The starting design is an antibody Fv set against the disintegrin domain of mouse ADAMTS15.

Target: SKPITLPEDLPGTSYSLSQQCELAFGVGSKPCPYMQYCTKLWCTGKAKGQMVCQTRHFPWADGTSCGEGKFCLKGACVERHNPNKYRV

Starting design: VH: QVQLQQSGPRLVRPSQTLSLTCAISGDSISSENRSWSWIRQSPSRGLEWLGRTIYDSRWYNDYAVSVKSRITVNPDTSRNQFTLQLNSVTPEDTALYYCARFTPPHSPDESLKAYWGQGTLVTVSS VL: QSALTQPASVSGSPGQSITISCTGTSSYNIEDAYLSWYQQHPDKAPKVLLYEASPRASGVSSRFSGSKSGNTASLTISGLQAEDQADYHCSSLNFDRKEVFGGGTKLTVL

Structures and binding effects here are all model predictions, and experiments might show otherwise. H: and L: mark the antibody's heavy and light chains, each numbered sequentially, and unprefixed residues belong to the target.

The antibody gathers around a target loop. H:Ser35, H:Ile54, H:Phe102, H:Pro104 and L:Leu93 surround Tyr34, while L:Tyr34 lies against Pro31 and Pro33. Further along, H:Asn33 meets Met35, H:Asp56 meets Gln36, and H:Asp62 and L:Arg97 hold Tyr37. Salt bridges join L:Glu52 to Lys30 and H:Lys68 to Glu68. Each design is compared with the baseline, the best design so far.

## Design 1: H:N33D and L:F95G

This variant's predicted engagement with the target remains steady. H:Asp33 only grazes Met35, where asparagine rested, and L:Gly95 gives up the ring that met Pro31. Those contacts appear dispensable here, but nothing is gained, so the start remains the baseline.

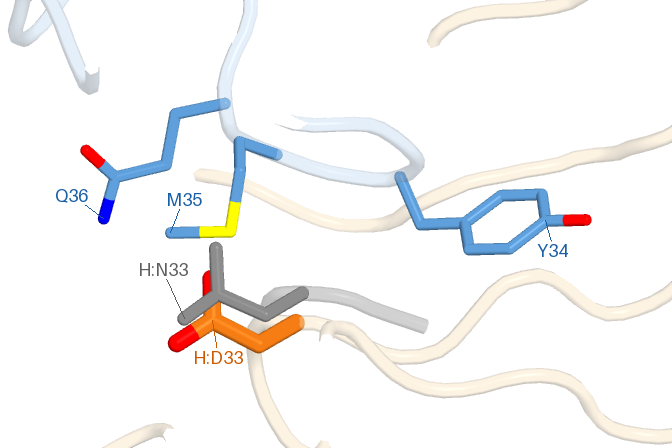
H:N33D near Tyr34, Met35 and Gln36, with the old binder laid onto the new pose, the old side chain gray, the new one orange and target residues blue. Only one of the repeated predictions is pictured each time, with dashes for its possible hydrogen bonds; a bond that most other predictions lack is treated as absent in the text.

## Design 2: H:T103K and L:Y34D

With these mutations, binding is expected to fall far below the baseline. No reliable pose emerges. L:Tyr34 had covered Pro31 and Pro33 and hydrogen-bonded to the Pro31 backbone, and a short, charged aspartate plausibly suits prolines poorly. The lysine replacing H:Thr103, which skimmed Tyr34, may also contribute.

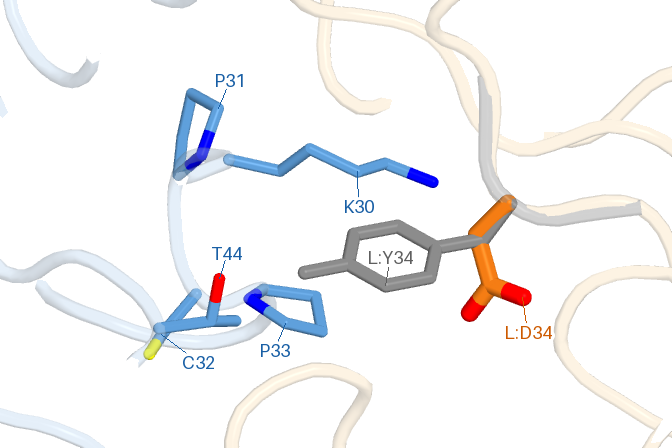
L:Y34D laid onto the earlier pose, beside Pro31 and Pro33.

## Design 3: H:D56G and H:T103P

This variant is one to drop, predicted to bind far worse. Its placement is uncertain, so any explanation is inference. Glycine removes the side chain that met Gln36, while proline restricts the backbone and could distort CDR-H3.

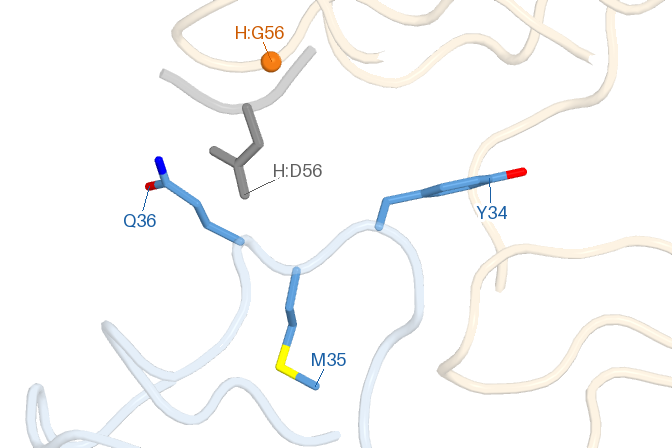
H:D56G beside Tyr34, Met35 and Gln36.

## Design 4: H:D56Q and H:F102L

This variant is predicted to bind the target worse, and it finds no dependable pose. Glutamine lengthens and neutralizes the side chain facing Gln36, and leucine removes an aromatic partner of Tyr34. Either could loosen the fit.

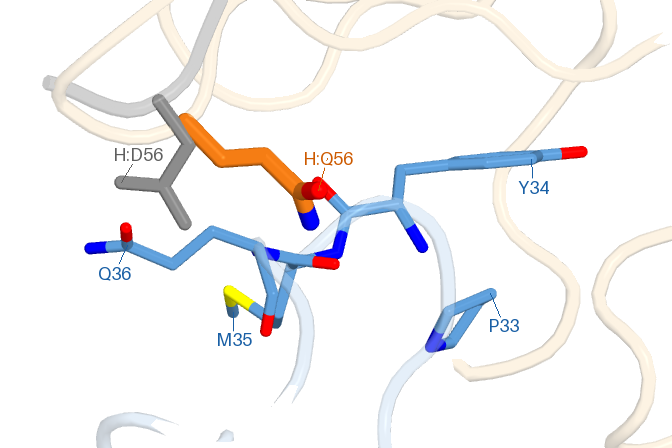
H:D56Q laid onto the earlier pose, near Met35 and Gln36.

## Design 5: H:S57Y and L:Y34I

The model suggests that these mutations leave affinity lower than before. The new contacts cannot be read with confidence. H:Ser57 had no stable contact to lose, so suspicion falls on removing the ring and hydroxyl of L:Tyr34, although added bulk at H:57 could also interfere.

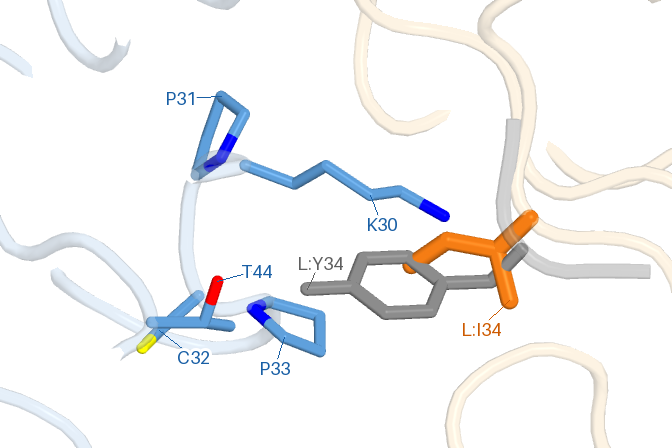
L:Y34I laid onto the earlier pose, beside Pro31 and Pro33.

## Design 6: H:H106F and H:P108V

This variant's predicted engagement with the target intensifies. H:His106 only brushed Val52 and Cys53, whereas phenylalanine settles against Met35, Trp42 and Cys53. H:Pro108 hardly reached Gln50, whereas valine rests on Ala47 and Lys48. Better nonpolar packing by CDR-H3 probably outweighs a lost contact between H:Pro104 and Pro33. Both mutations enter the baseline.

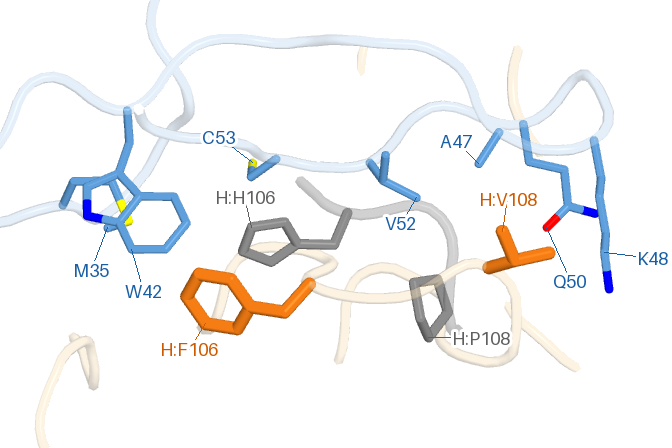
H:H106F and H:P108V near Met35, Trp42, Ala47 and Lys48, with the old binder laid onto the new pose.

## Design 7: L:F95E and L:R97Y

With these mutations, binding is expected to increase over the baseline. L:Glu95 meets Leu17, where phenylalanine had been grazing Ser18. L:Tyr97 keeps arginine's contact with Tyr37, adds Met35 and Trp60, and hydrogen-bonds to the Cys32 backbone. Heavy-chain contacts also rearrange, with H:Arg52 bonding to Gln36. Neither mutation can take sole credit, and both are carried forward.

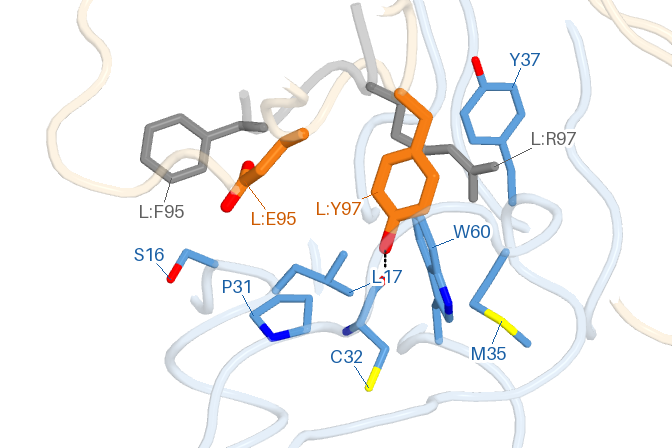
L:R97Y and L:F95E among Leu17, Cys32, Met35, Tyr37 and Trp60.

## Design 8: H:Y60R and L:Y97F

The prediction for this variant is no gain, no loss. Lacking the hydroxyl, L:Phe97 loses the Cys32 hydrogen bond and lies along Pro31, Cys32 and Pro33. H:Arg60 exchanges packing against Gln36 and Thr39 for contact with Tyr37 and a bond to the Met35 backbone. The trades seem to cancel, and the baseline stands.

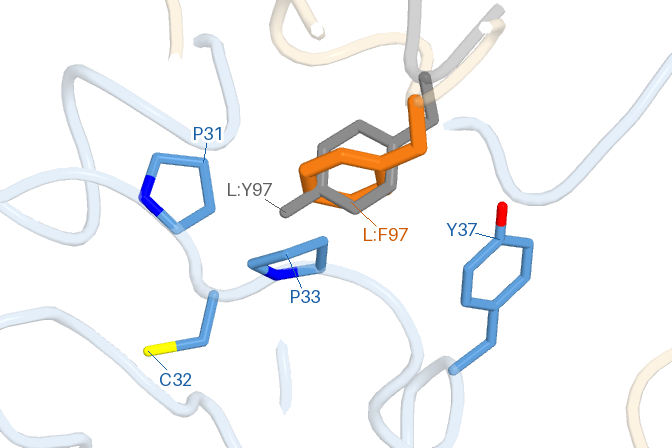
L:Y97F near Pro31, Cys32 and Pro33, with the old binder laid onto the new pose.

## Design 9: H:N33G and L:Y97R

This variant is predicted to bind the target worse. H:Gly33 no longer rests on Met35. L:Arg97 keeps Tyr37 and bonds to the Met35 backbone, but gives up Cys32 and Trp60. Thinner packing around Met35 may explain the decline, and both mutations contribute to that thinning.

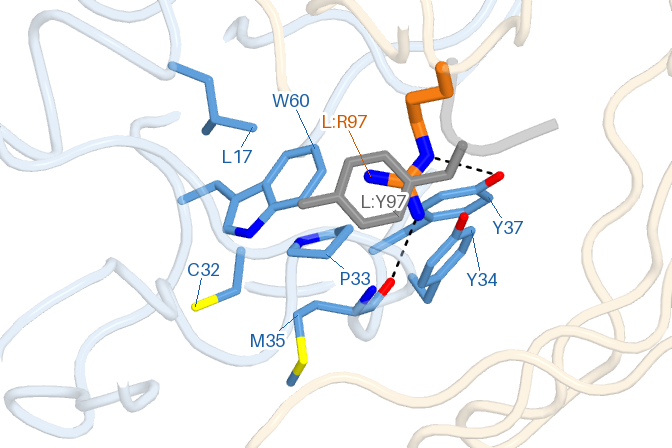
L:Y97R among Cys32, Met35, Tyr37 and Trp60.

## Design 10: L:E52K and L:Y97D

The model suggests that this pair leaves affinity far lower than before. It offers no trustworthy pose, but the old contacts suggest why. Lysine puts a positive charge where L:Glu52 paired with Lys30, and aspartate puts a negative one where a ring lay against Met35, Tyr37 and Trp60.

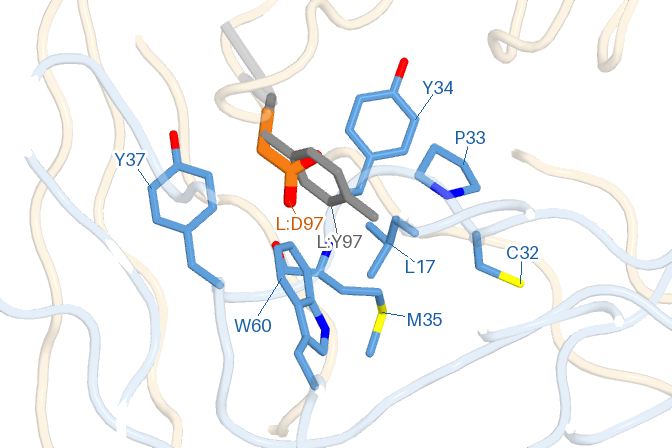
L:Y97D laid onto the earlier pose, near Met35, Tyr37 and Trp60.

## Design 11: L:P55S and L:Y97R

This variant's modelled engagement with the target strengthens. L:Pro55 made no lasting contact, but serine touches Gln50 and hydrogen-bonds to the Met51 backbone in a target strand. L:Arg97 trades tyrosine's broader contacts for a hydrogen bond to Tyr37, which it still rests on, and H:Asn33 gains a bond to the Gln36 backbone.

The same L:Y97R mutation accompanies a decline in design 9, so the partner mutation appears to make the difference. Both mutations join the baseline, returning L:97 to its starting arginine.

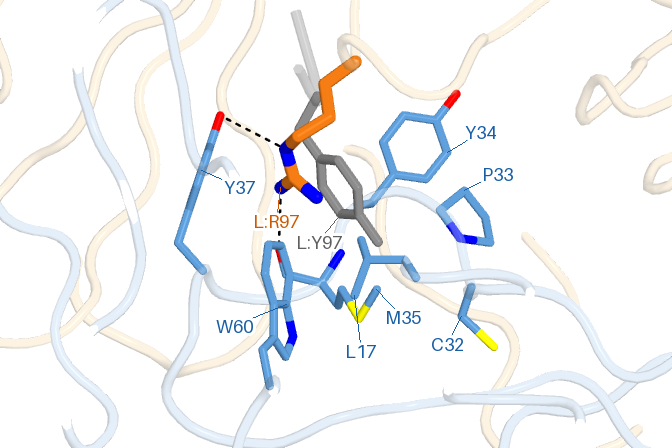
L:Y97R beside Met35, Tyr37 and Trp60.

## Design 12: H:P105W and L:Y51R

With these mutations, binding is expected to stay level with the baseline. H:Trp105 lies against Val52 and Cys53 but loses proline's Met51 contact and backbone bond to Cys53. L:Arg51 bonds to Tyr34, where tyrosine held Met51. The pose shifts, apparently into a comparable fit, and neither mutation is kept.

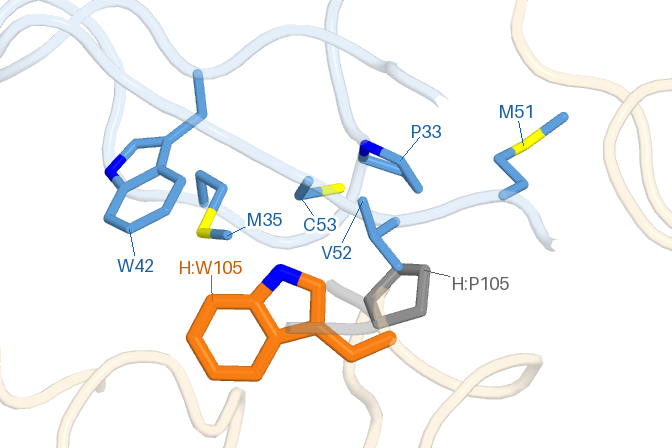
H:P105W near Met51, Val52 and Cys53.

## Design 13: H:R34G and L:D32G

This variant brings no predicted gain or loss. Two residues that scarcely reached the target become glycines whose backbones form hydrogen bonds, H:Gly34 with Tyr34 and L:Gly32 with Lys30. Meanwhile H:Asn33 releases Gln36 and H:Arg58 releases Cys77, perhaps offsetting the new bonds. The baseline is unchanged.

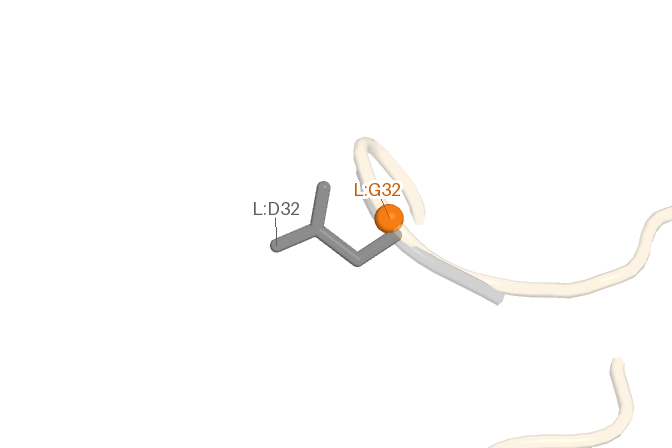
L:D32G, with no target residue close enough to be drawn.

## Design 14: H:D56R and H:T103G

This variant is predicted to bind the target far worse. In the baseline, H:Asp56 hydrogen-bonds to Gln36, Thr39 and the Tyr37 backbone. The longer, positive arginine instead reaches Met35 and the Tyr34 backbone, and the pose moves. Losing that polar network is a plausible cause. H:103 only skims Tyr34 before and after, though glycine could make CDR-H3 less orderly.

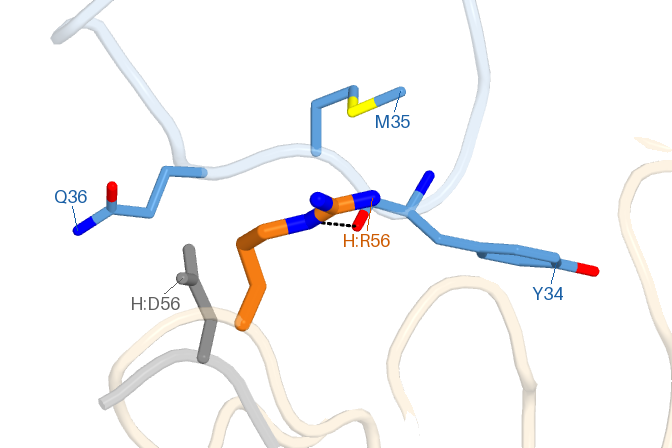
H:D56R near Tyr34, Met35 and Gln36, with the old binder laid onto the new pose.

## Design 15: H:E32S and H:N33F

The model suggests that these mutations lower affinity. H:Ser32 loses glutamate's faint contact with Gln36. H:Phe33 finds Met35 and Trp42 but abandons asparagine's bond to the Gln36 backbone, and H:Asp56 loses its bonds to Gln36 and Tyr37. The added hydrophobic contact apparently fails to repay the polar losses.

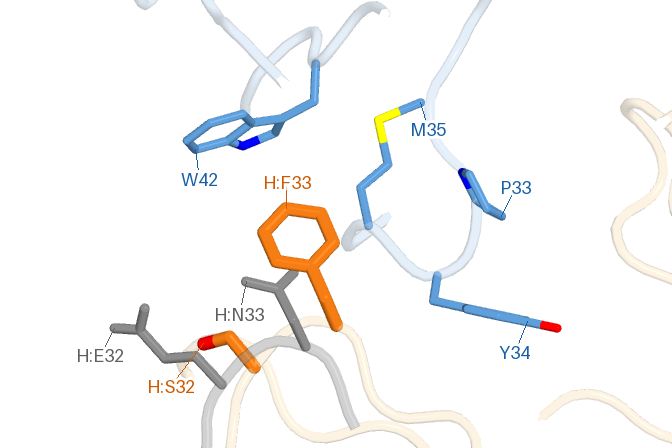
H:N33F and H:E32S near Met35 and Trp42, with the old binder laid onto the new pose.

## Design 16: L:S55Y and L:R97W

This variant's predicted engagement with the target fades. L:Tyr55 touches Gln50 and Met51 without serine's bond to the backbone. L:Trp97 leaves Tyr37 for Leu17 and the stretch from Pro31 to Pro33, and H:Asp62 also loses its bond to Tyr37. Again, larger rings seem a poor exchange for well-placed hydrogen bonds.

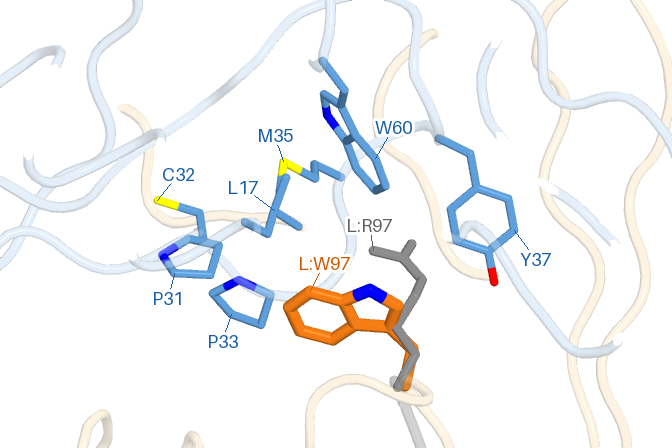
L:R97W among Leu17, Pro31, Pro33 and Tyr37.

## Design 17: H:E32Y and H:R58F

With this pair, binding is expected to match the baseline. H:Tyr32 leans on Gln36, which glutamate only brushed, while H:Phe58 loses arginine's bond to the Cys77 backbone. The salt bridge from H:Lys68 to Glu68 also disappears. These losses are either minor or compensated, and the baseline stays.

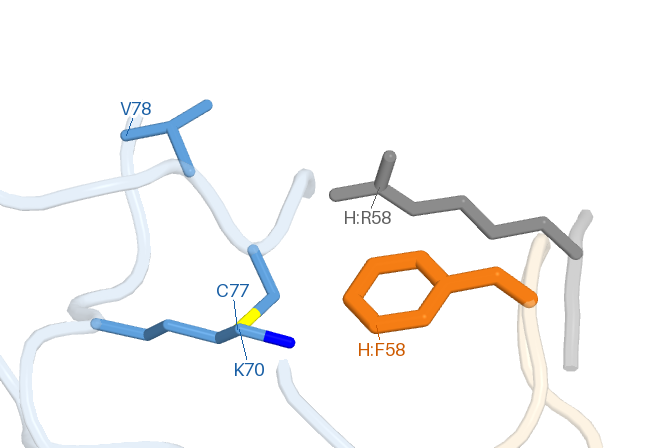
H:R58F near Lys70, Cys77 and Val78.

## Design 18: H:F106V and L:Y51I

This variant is one to drop, with weaker predicted binding. H:Val106 falls short of Trp42, which phenylalanine reached, and only grazes Met35 and Cys53. L:Ile51 still touches Met51 but has no hydroxyl to bond with its backbone. Either loss could account for the result.

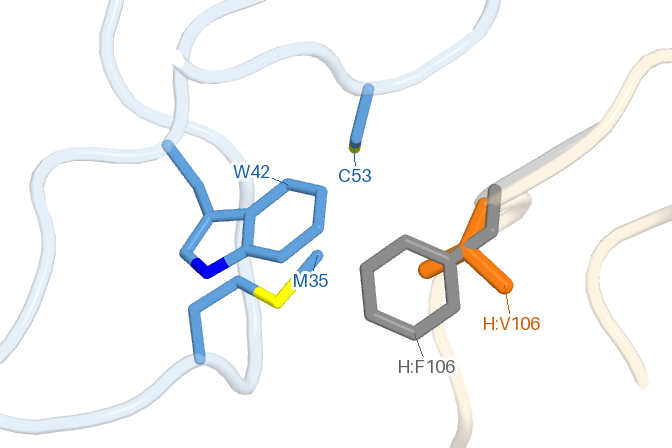
H:F106V beside Met35, Trp42 and Cys53.

## The best design and what the target favors

Design 11 is the best overall, differing from the start by H:H106F, H:P108V, L:P55S and L:F95E. It is predicted to bind far better than the start, with moderate confidence in its modelled interface.

Final design: VH: QVQLQQSGPRLVRPSQTLSLTCAISGDSISSENRSWSWIRQSPSRGLEWLGRTIYDSRWYNDYAVSVKSRITVNPDTSRNQFTLQLNSVTPEDTALYYCARFTPPFSVDESLKAYWGQGTLVTVSS VL: QSALTQPASVSGSPGQSITISCTGTSSYNIEDAYLSWYQQHPDKAPKVLLYEASSRASGVSSRFSGSKSGNTASLTISGLQAEDQADYHCSSLNEDRKEVFGGGTKLTVL

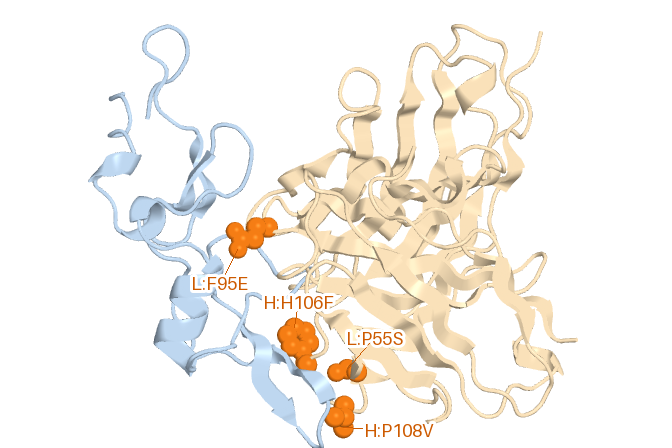
The whole final complex, with the target pale blue, the binder pale orange and side chains that differ from the start as orange spheres.

Because the mutations come in pairs, preferences at single positions remain inferences. The predictions favor aromatic and nonpolar side chains around Pro33 and Tyr34, supplied by L:Tyr34, H:Phe102, H:Pro104 and L:Leu93. Around Gln36, Tyr37 and Thr39 they favor short hydrogen-bonding partners, namely H:Asn33, H:Asp56 and H:Asp62. An acid suits L:52, opposite Lys30, and L:Glu95 offers a hydrogen bond to Ser18. L:97 is more adaptable, accepting arginine, tyrosine or phenylalanine depending on the accompanying mutations.

Beyond that loop, the predictions favor an aromatic ring at H:106 that reaches Trp42, a compact hydrophobic residue at H:108 against Ala47 and Lys48, and hydroxyl-bearing L:Tyr51 and L:Ser55 to bond with the Met51 backbone.

They argue against reversing the charge at H:56 or L:52, removing the rings at L:34, H:102 or H:106, placing aspartate at L:97, and adding bulk that displaces hydrogen bonds at H:33 or L:55. They also favor leaving H:Thr103 alone: it hardly contacts the target, yet every design that replaces it is predicted to bind far worse.